# Substitutions in a minibinder against an OstA-like protein

The target is an OstA-like protein from Flavobacteriales.

Target sequence: MKNLKLLSTFLLVLCSHLIFSQQKSNDDTLNFKGDNSKRNLKEKITVFTGNVSLSSKSISFENAEKVIVDEKANEVKIYKPQNFKIIHVEGLSKTGKNPEDVIIYNTKTKIVSI

Starting binder sequence: MEIKFPKNFKFDQLQLMRYLVQELGAETNAEEVEFTKQSDRVYRLRITAEDGKVYEYRLRFDEDDGARVEIERLQ

The two are predicted to dock like this:
């Protein structure tokens, strides 16, 4: 895919930005944004804090207090989101009473647990 | 149903952190990475290696879409 890269390095930078934008049609990638994110590389856990938002074709939300992405468990734990919306998922599950307003999204099964 | 989220940041921060670790933290022993917003287009990237050494960078995005990132090593 980088035949023209041999001609110019700035084309590589542009391609990287397009990949990171996640704005392509039919892209179902989760696009997280927050004021702070901290990732433990060994455990593959990333914690987003500070006005955390997500835009995707599956779910969306804004102004969550914290989001924990656990790649090994295929889970996204979403704490106290605002304007949480389910757009297209495979199913819903009930987690019982949740005193922290935690929503769990499984990225493998695509099931939202509330 | 669908919501259009205001795009103050166009990048998936998780993918951006992974990319930046590869480009900047080619230090083979990075253990923890922290990405902190300091202003609209300025972020701090802090990489902690397994031996405890800390590498810090300031990232400046020149536009809202993140077409270009200027990176300055702080330590």
């Amino acid at each position: 895919m980088k035949n023209l890269k041999l001609l110019s390095t700035f084309l590589l930078v542009l391609c990287s930005h397009l990949i990171f934008s996640q704005q392509k049609s039919n892209d179902d990638t989760l696009n997280f944004k927050g004021d702070n994110s901290k990732r433990n590389l060994k455990e593959k856990i990333t914690v987003f804090t500070g006005n955390v938002s997500l835009s995707s074709k599956s779910i969306s939300f804004e102004n969550a207090e914290k989001v924990i992405v656990d790649e090994k468990a295929n889970e996204v734990k979403i704490y106290k989101p605002q304007n949480f919306k389910i757009i297209h998922v495979e199913g819903l599950s009930k987690t019982g009473k949740n005193p922290e307003d935690v929503i769990i999204y499984n990225t493998k099964t695509k099931i939202v647990s509330i | 149903m669908e919501i259009k989220f205001p795009k103050n940041f166009k990048f998936d921060q998780l993918q951006l952190m992974r990319y930046l670790v590869q480009e900047l933290g080619a230090e083979t022993n990075a253990e923890e990475v922290e990405f902190t917003k300091q202003s609209d287009r300025v972020y701090r990237l802090r990489i902690t290696a397994e031996d405890g050494k800390v590498y810090e960078y300031r990232l400046r995005f020149d536009e809202d879409d993140g077409a270009r990132v200027e990176i300055e090593r702080l330590q």

Every structure and binding outcome described here comes from a predictive model, and none has been measured.

## 1. A30Y

The first mutant puts tyrosine in place of the binder's loop residue A30, which has no assignable contacts because the model cannot place the starting design with confidence. Predicted affinity decreases. The mutant's position is uncertain too, so there are no contacts to explain the result, and the starting design remains the baseline.

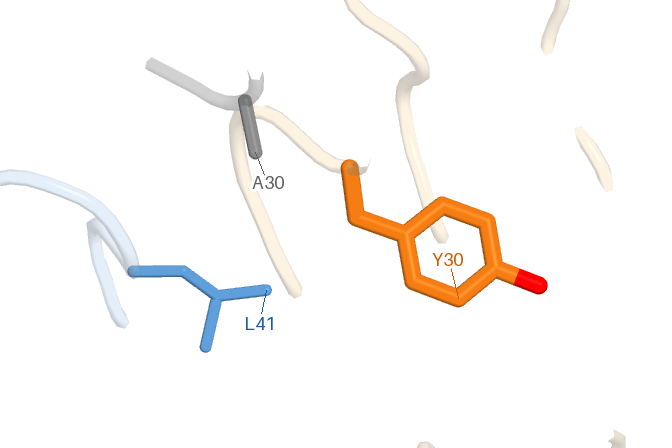
A30Y with target L41, showing the old side chain in gray, the new one in orange and the target in blue. These views use one predicted model apiece and draw its polar contacts as dashes; the text goes by what most predictions agree on, which may be fewer bonds.

## 2. F11Q

Binder F11, another loop residue with no reliable partners in the starting design, becomes glutamine. Computed binding goes up, and F11Q enters the baseline. The binder now settles into a defined position, with Q11 just grazing target N31, F32 and K33. Such light contact suggests that removing the aromatic ring may matter as much as adding the amide.

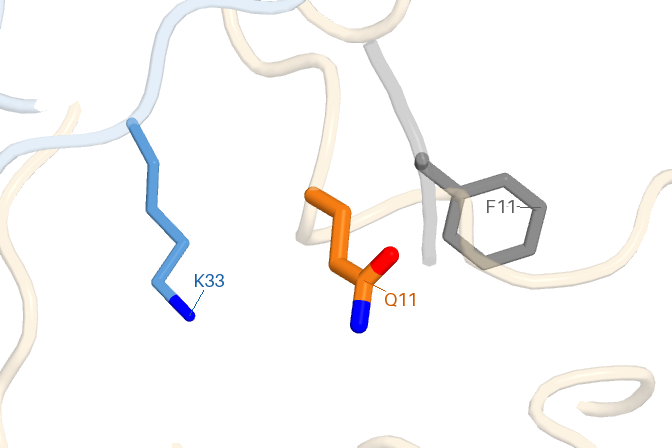
F11Q with target K33, the old binder superimposed on the new pose.

## 3. K4S

K4, on the binder's first strand, has no persistent contact with the target and is shortened to serine. The substitution is predicted to be tolerated, with essentially no change, and is not carried forward. Serine finds no lasting partner either, so this position probably contributes little to the interface.

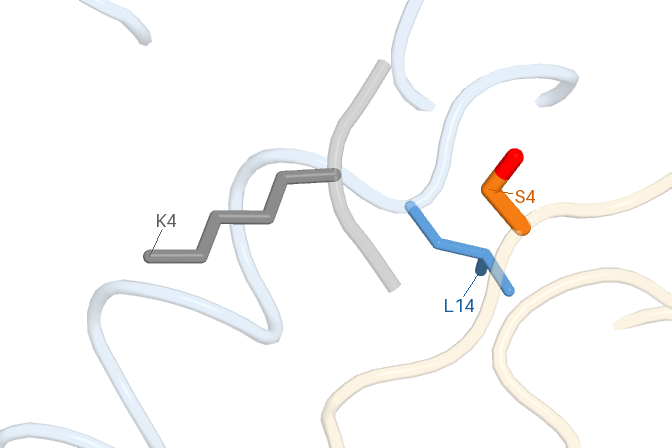
K4S with target L14, the old binder overlaid on the new pose.

## 4. Q13R

Arginine replaces Q13 in the binder's first helix. The glutamine shares a main-chain hydrogen bond with target F32, lies against K33 and hydrogen bonds to the backbone of G34. This mutant is less likely to bind, by the model, and Q13 stays. The binder no longer docks convincingly, perhaps because a longer, positive side chain fits poorly against the target backbone and beside a lysine.

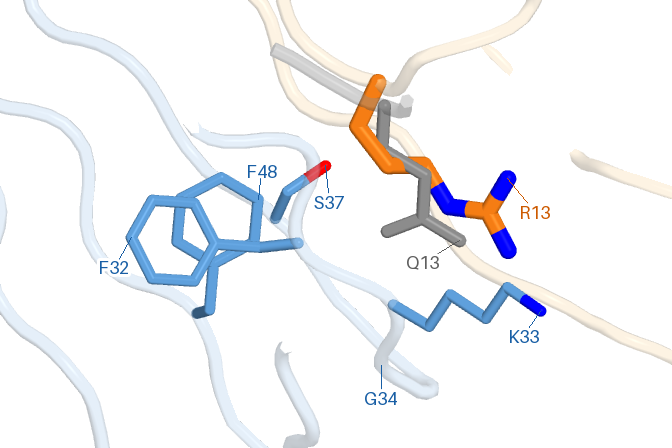
Q13R with target F32, K33, G34, S37 and F48.

## 5. F35L

On the binder's second strand, F35 is hydrogen bonded through its backbone to target S37. Changing it to leucine is expected to enhance affinity greatly, and F35L joins F11Q in the baseline. L35 keeps the main-chain pairing with S37 and gains no new partner, so its contacts do not explain the size of the effect. One possibility is that a smaller hydrophobic side chain lets the binder and target strands sit together more comfortably.

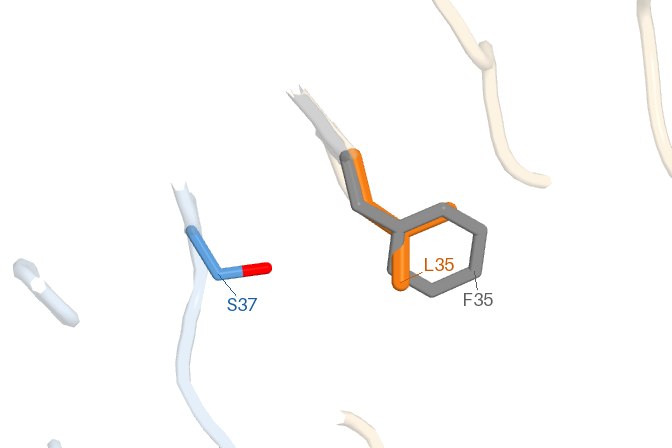
F35L with target S37.

## 6. E32G

Binder E32, on the same strand, rests against target K38 and is replaced by glycine. Predicted affinity decreases sharply, so the baseline keeps E32. The binder adopts a different pose, in which G32 only brushes target I86 and I87. Glycine removes a negative charge beside the lysine and is also a poor strand former, and either change could undermine the original arrangement.

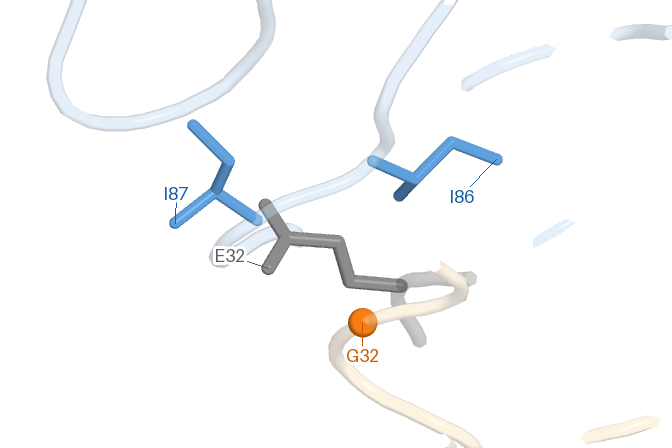
E32G with target I86 and I87, the old binder superimposed on the new pose.

## 7. D12W

Tryptophan takes the place of D12, a binder loop residue that touches target N31. The substitution is predicted to be severely damaging and is discarded. No reliable docking remains. The indole may be too bulky here, and because aspartate often caps the start of a helix, its loss might also unsettle the binder helix that follows.

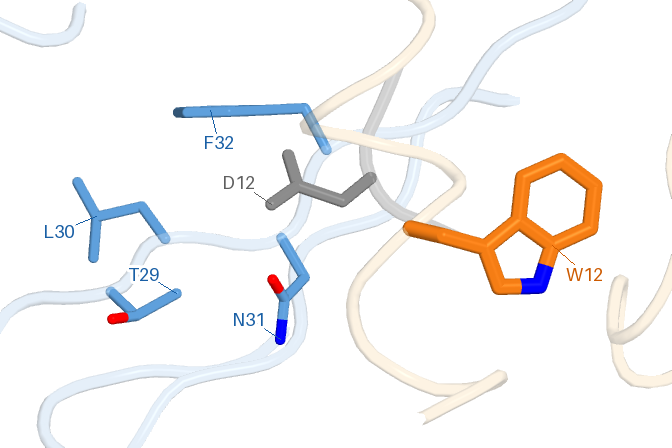
D12W with target T29, L30, N31 and F32, the mutant overlaid on the earlier pose.

## 8. E34L

E34, on the binder's second strand, hydrogen bonds to target N36 and lies against both N36 and K38. With leucine in its place, computed binding goes down steeply, and the baseline is unchanged. L34 still touches K38, but the N36 contacts disappear, as does the packing of binder K37 against target D35. Hydrophobic contact with the lysine appears to be a poor exchange for the carboxylate's polar interactions.

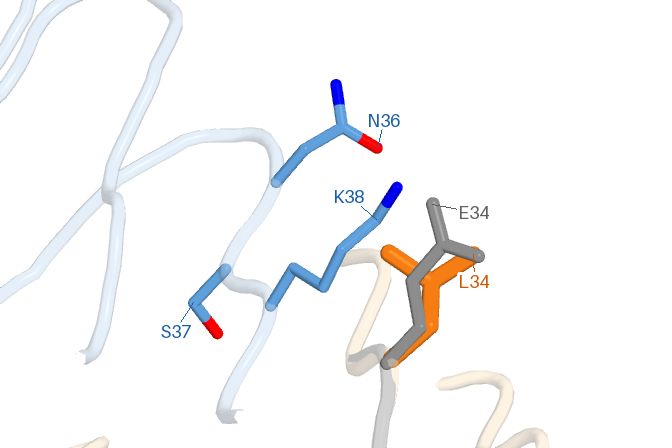
E34L with target N36, S37 and K38.

## 9. E34R

The same glutamate, with its hydrogen bond to target N36 and its contact with K38, now becomes arginine. By the model, this mutant is far less likely to bind, and it is set aside. Its placement on the target is uncertain. Arginine can form hydrogen bonds, but it offers donors where glutamate offers acceptors, and it probably repels K38.

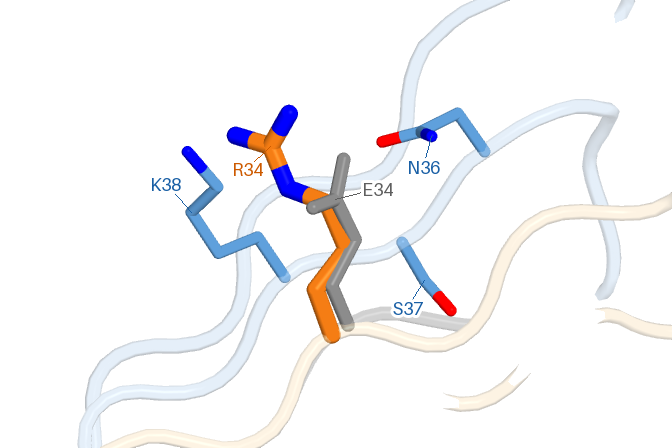
E34R with target N36, S37 and K38, the mutant superimposed on the earlier pose.

## 10. V21I

V21, in the binder's first helix, touches target L41 and is enlarged by one carbon to isoleucine. The change is expected to reduce affinity, so valine stays. I21 still meets L41, but binder L14 loses its contact with target R39. The extra bulk may nudge the helix enough to disturb packing two turns away.

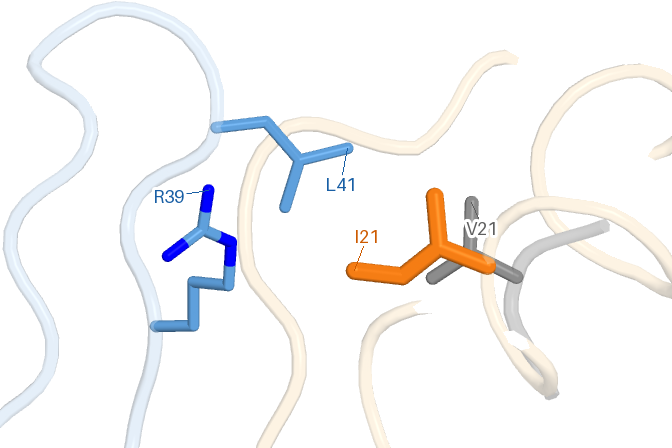
V21I with target R39 and L41.

## 11. L35D

Aspartate replaces binder L35, whose backbone pairs with that of target S37. There is a large decrease in predicted affinity, and leucine is retained. The model finds no dependable pose for the mutant. Although the pairing uses only main-chain atoms, aspartate suits strands poorly, and its charge would be costly if this side chain is sheltered from water.

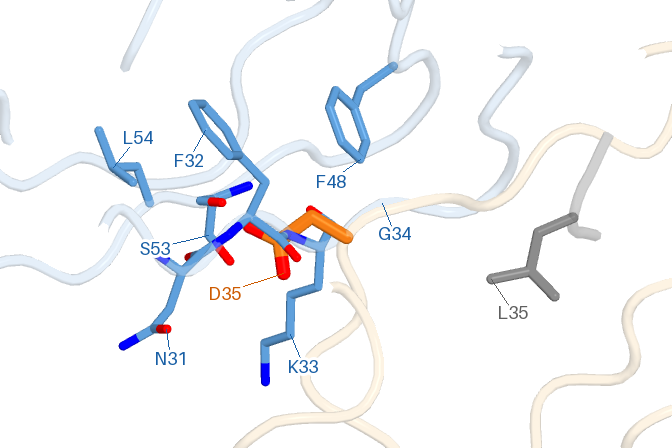
L35D with target N31 to G34, F48, S53 and L54, the mutant overlaid on the earlier pose.

## 12. L35Y

Binder L35, still paired with target S37 in the baseline, is next changed to tyrosine. This is predicted to be highly damaging and is not kept. The complex is again poorly defined. Both phenylalanine and tyrosine fall well short of leucine, which suggests limited room for a ring. Taken with the aspartate result, that points to a preference for a moderately sized aliphatic side chain.

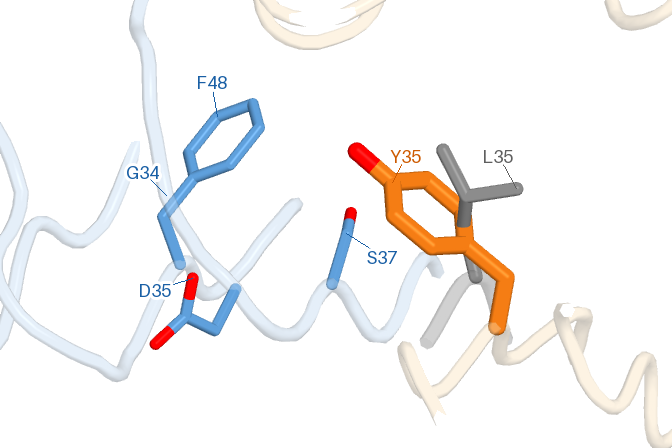
L35Y with target G34, D35, S37 and F48.

## 13. Q13M

Methionine is substituted for binder Q13, which in this baseline hydrogen bonds to the backbones of target F32 and G34 and nestles against K33 and G34. Computed binding goes down markedly, and Q13 remains. The binder shifts, bringing M13 against target D35, N36 and S37, while binder Q11 loses its hold on target K33 and binder L14 leaves target R39. Methionine is close to glutamine in size, so the missing amide is the likely cause.

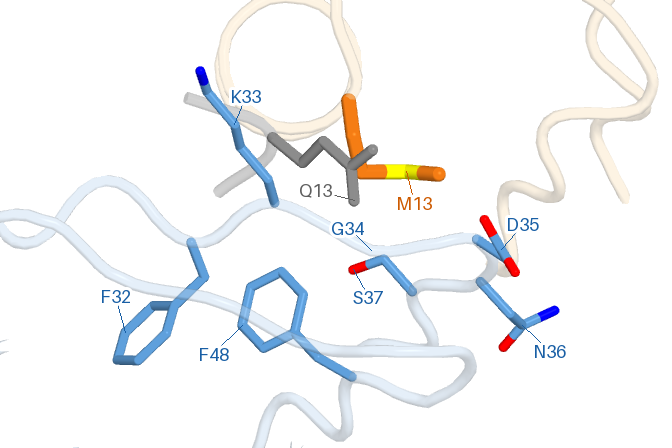
Q13M with target F32 to S37 and F48.

## 14. E34K

This mutant places lysine at binder position 34, where glutamate engages target N36 and K38. Predicted affinity decreases greatly, leaving the baseline as it is. As with arginine, the model cannot settle on a binding mode. Leucine, arginine and lysine all remove the carboxylate, which is probably what suits a site between an asparagine amide and a positive lysine.

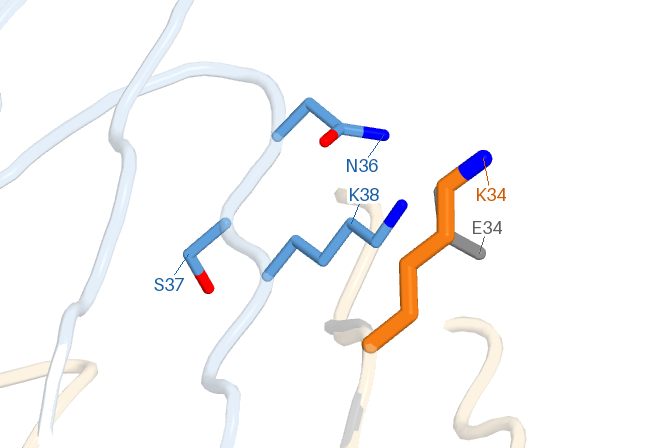
E34K with target N36, S37 and K38.

## 15. L14I

L14, in the binder's first helix, sits against target F32, R39 and T46 and is exchanged for its isomer, isoleucine. The substitution is predicted to be advantageous and is carried forward with F11Q and F35L. I14 keeps F32 and T46, gives up R39 and reaches target F48 and V69, while binder Q13 gains a hydrogen bond to target S37. Branching closer to the backbone seems to fit this largely hydrophobic patch better, and may also improve the seating of the neighboring glutamine.

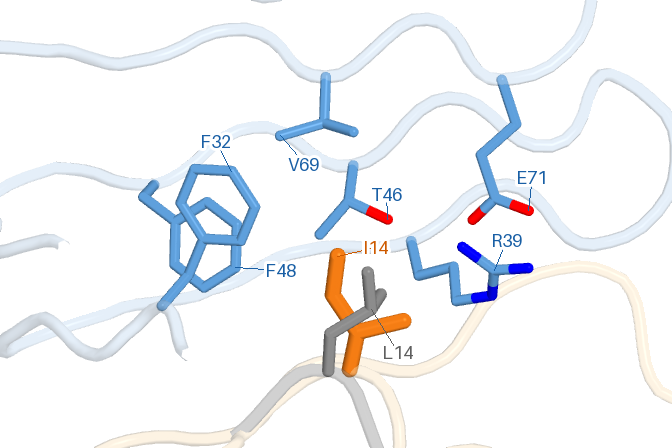
L14I with target F32, R39, T46, F48, V69 and E71.

## 16. M17Q

One helical turn along, binder M17 leans on target R39 and is changed to glutamine. The model makes this mutant less likely to bind, and methionine stays. Q17 forms hydrogen bonds with target S37, including its backbone, but the R39 contact is gone. The new bonds may not repay the lost packing and the cost of stripping water from an amide.

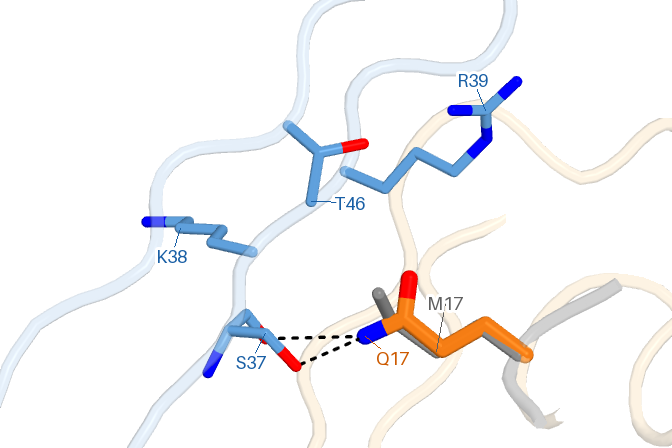
M17Q with target S37, K38, R39 and T46, the old binder superimposed on the new pose.

## 17. Q13Y

Tyrosine replaces binder Q13, which now hydrogen bonds to target S37 as well as the F32 and G34 backbones, and still touches K33. The substitution is expected to reduce affinity substantially and is dropped. No well-defined complex emerges. Like arginine and methionine, tyrosine presumably cannot reproduce the reach and hydrogen bonding pattern of glutamine.

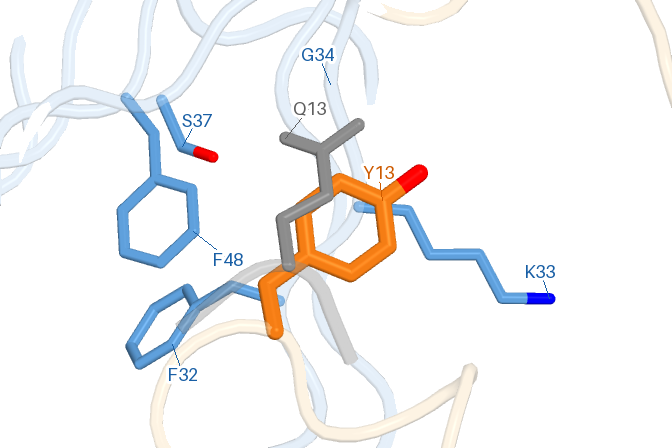
Q13Y with target F32, K33, G34, S37 and F48.

## 18. D12K

Binder D12, in contact with target N31, becomes lysine. Computed binding goes down by a wide margin, so the aspartate is kept. K12 still touches N31, but the binder moves: its Q13 loses the main-chain bond to target F32 and the contact with K33, and its I14 parts from target F32. Together with the tryptophan result, this suggests that the short acidic residue helps position the start of the helix.

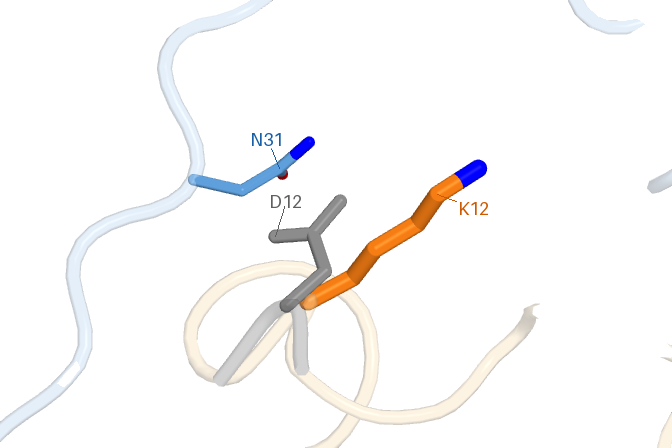
D12K with target N31, the old binder overlaid on the new pose.

## 19. R41Y

R41, a binder loop residue without a consistent partner on the target, is changed to tyrosine. Predicted affinity decreases, and arginine is retained. Y41 makes no lasting contact either, so the interface offers no explanation, although an effect on the binder's own fold is possible.

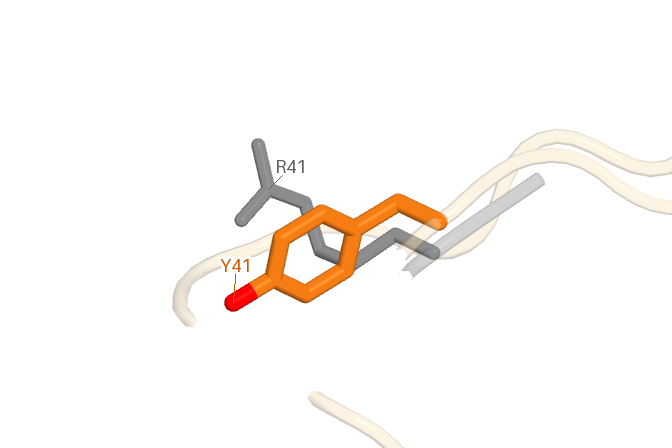
R41Y, with no target residue near enough to be drawn.

## The resulting design and what the target asks of it

The best design of the run carries F11Q, L14I and F35L. Its predicted binding is far better than that of the starting sequence, and its interface is modelled with confidence.

Final binder sequence: MEIKFPKNFKQDQIQLMRYLVQELGAETNAEEVELTKQSDRVYRLRITAEDGKVYEYRLRFDEDDGARVEIERLQ

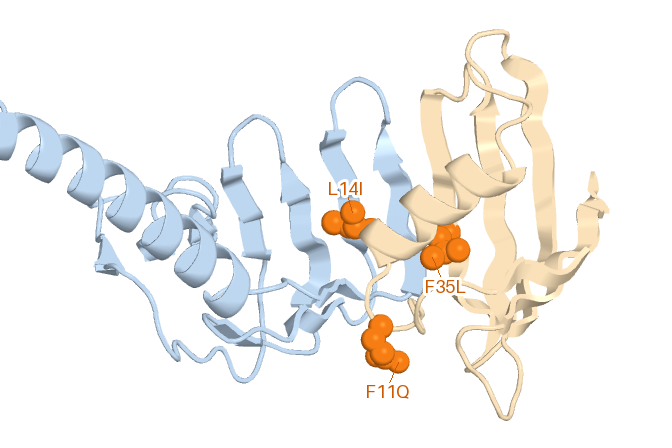
The whole final complex, with the target in pale blue, the binder in pale orange and the side chains that differ from the start as orange spheres.

The predictions favor a binder that pairs a strand with the target and lays a helix alongside. Binder E31, V33, L35 and K37 make main-chain hydrogen bonds to target L41, R39, S37 and D35, respectively. Side chains on this binder strand matter too. Glutamate is preferred at 32 and 34, both against target K38, with E34 also bonding to target N36. At 35, leucine is favored over an aromatic or acidic residue.

Around the start of the binder helix, the model favors glutamine at 11 beside target K33, aspartate at 12 against target N31, and glutamine at 13 for hydrogen bonds to target F32, G34 and S37. Hydrophobic side chains follow: isoleucine at 14 on the patch formed by target F32, T46, F48 and V69, methionine at 17 against target R39, and valine at 21 against target L41. Binder R18 forms a salt bridge with target E71 while lying near the like charge of target R39, but no mutant tests its value.

The predictions argue against glycine at binder position 32, a positive or hydrophobic replacement for E34, a large or positive residue at 12, and loss of the amide at 13. They also discourage extra bulk at 21 and trading the packing at 17 for new hydrogen bonds.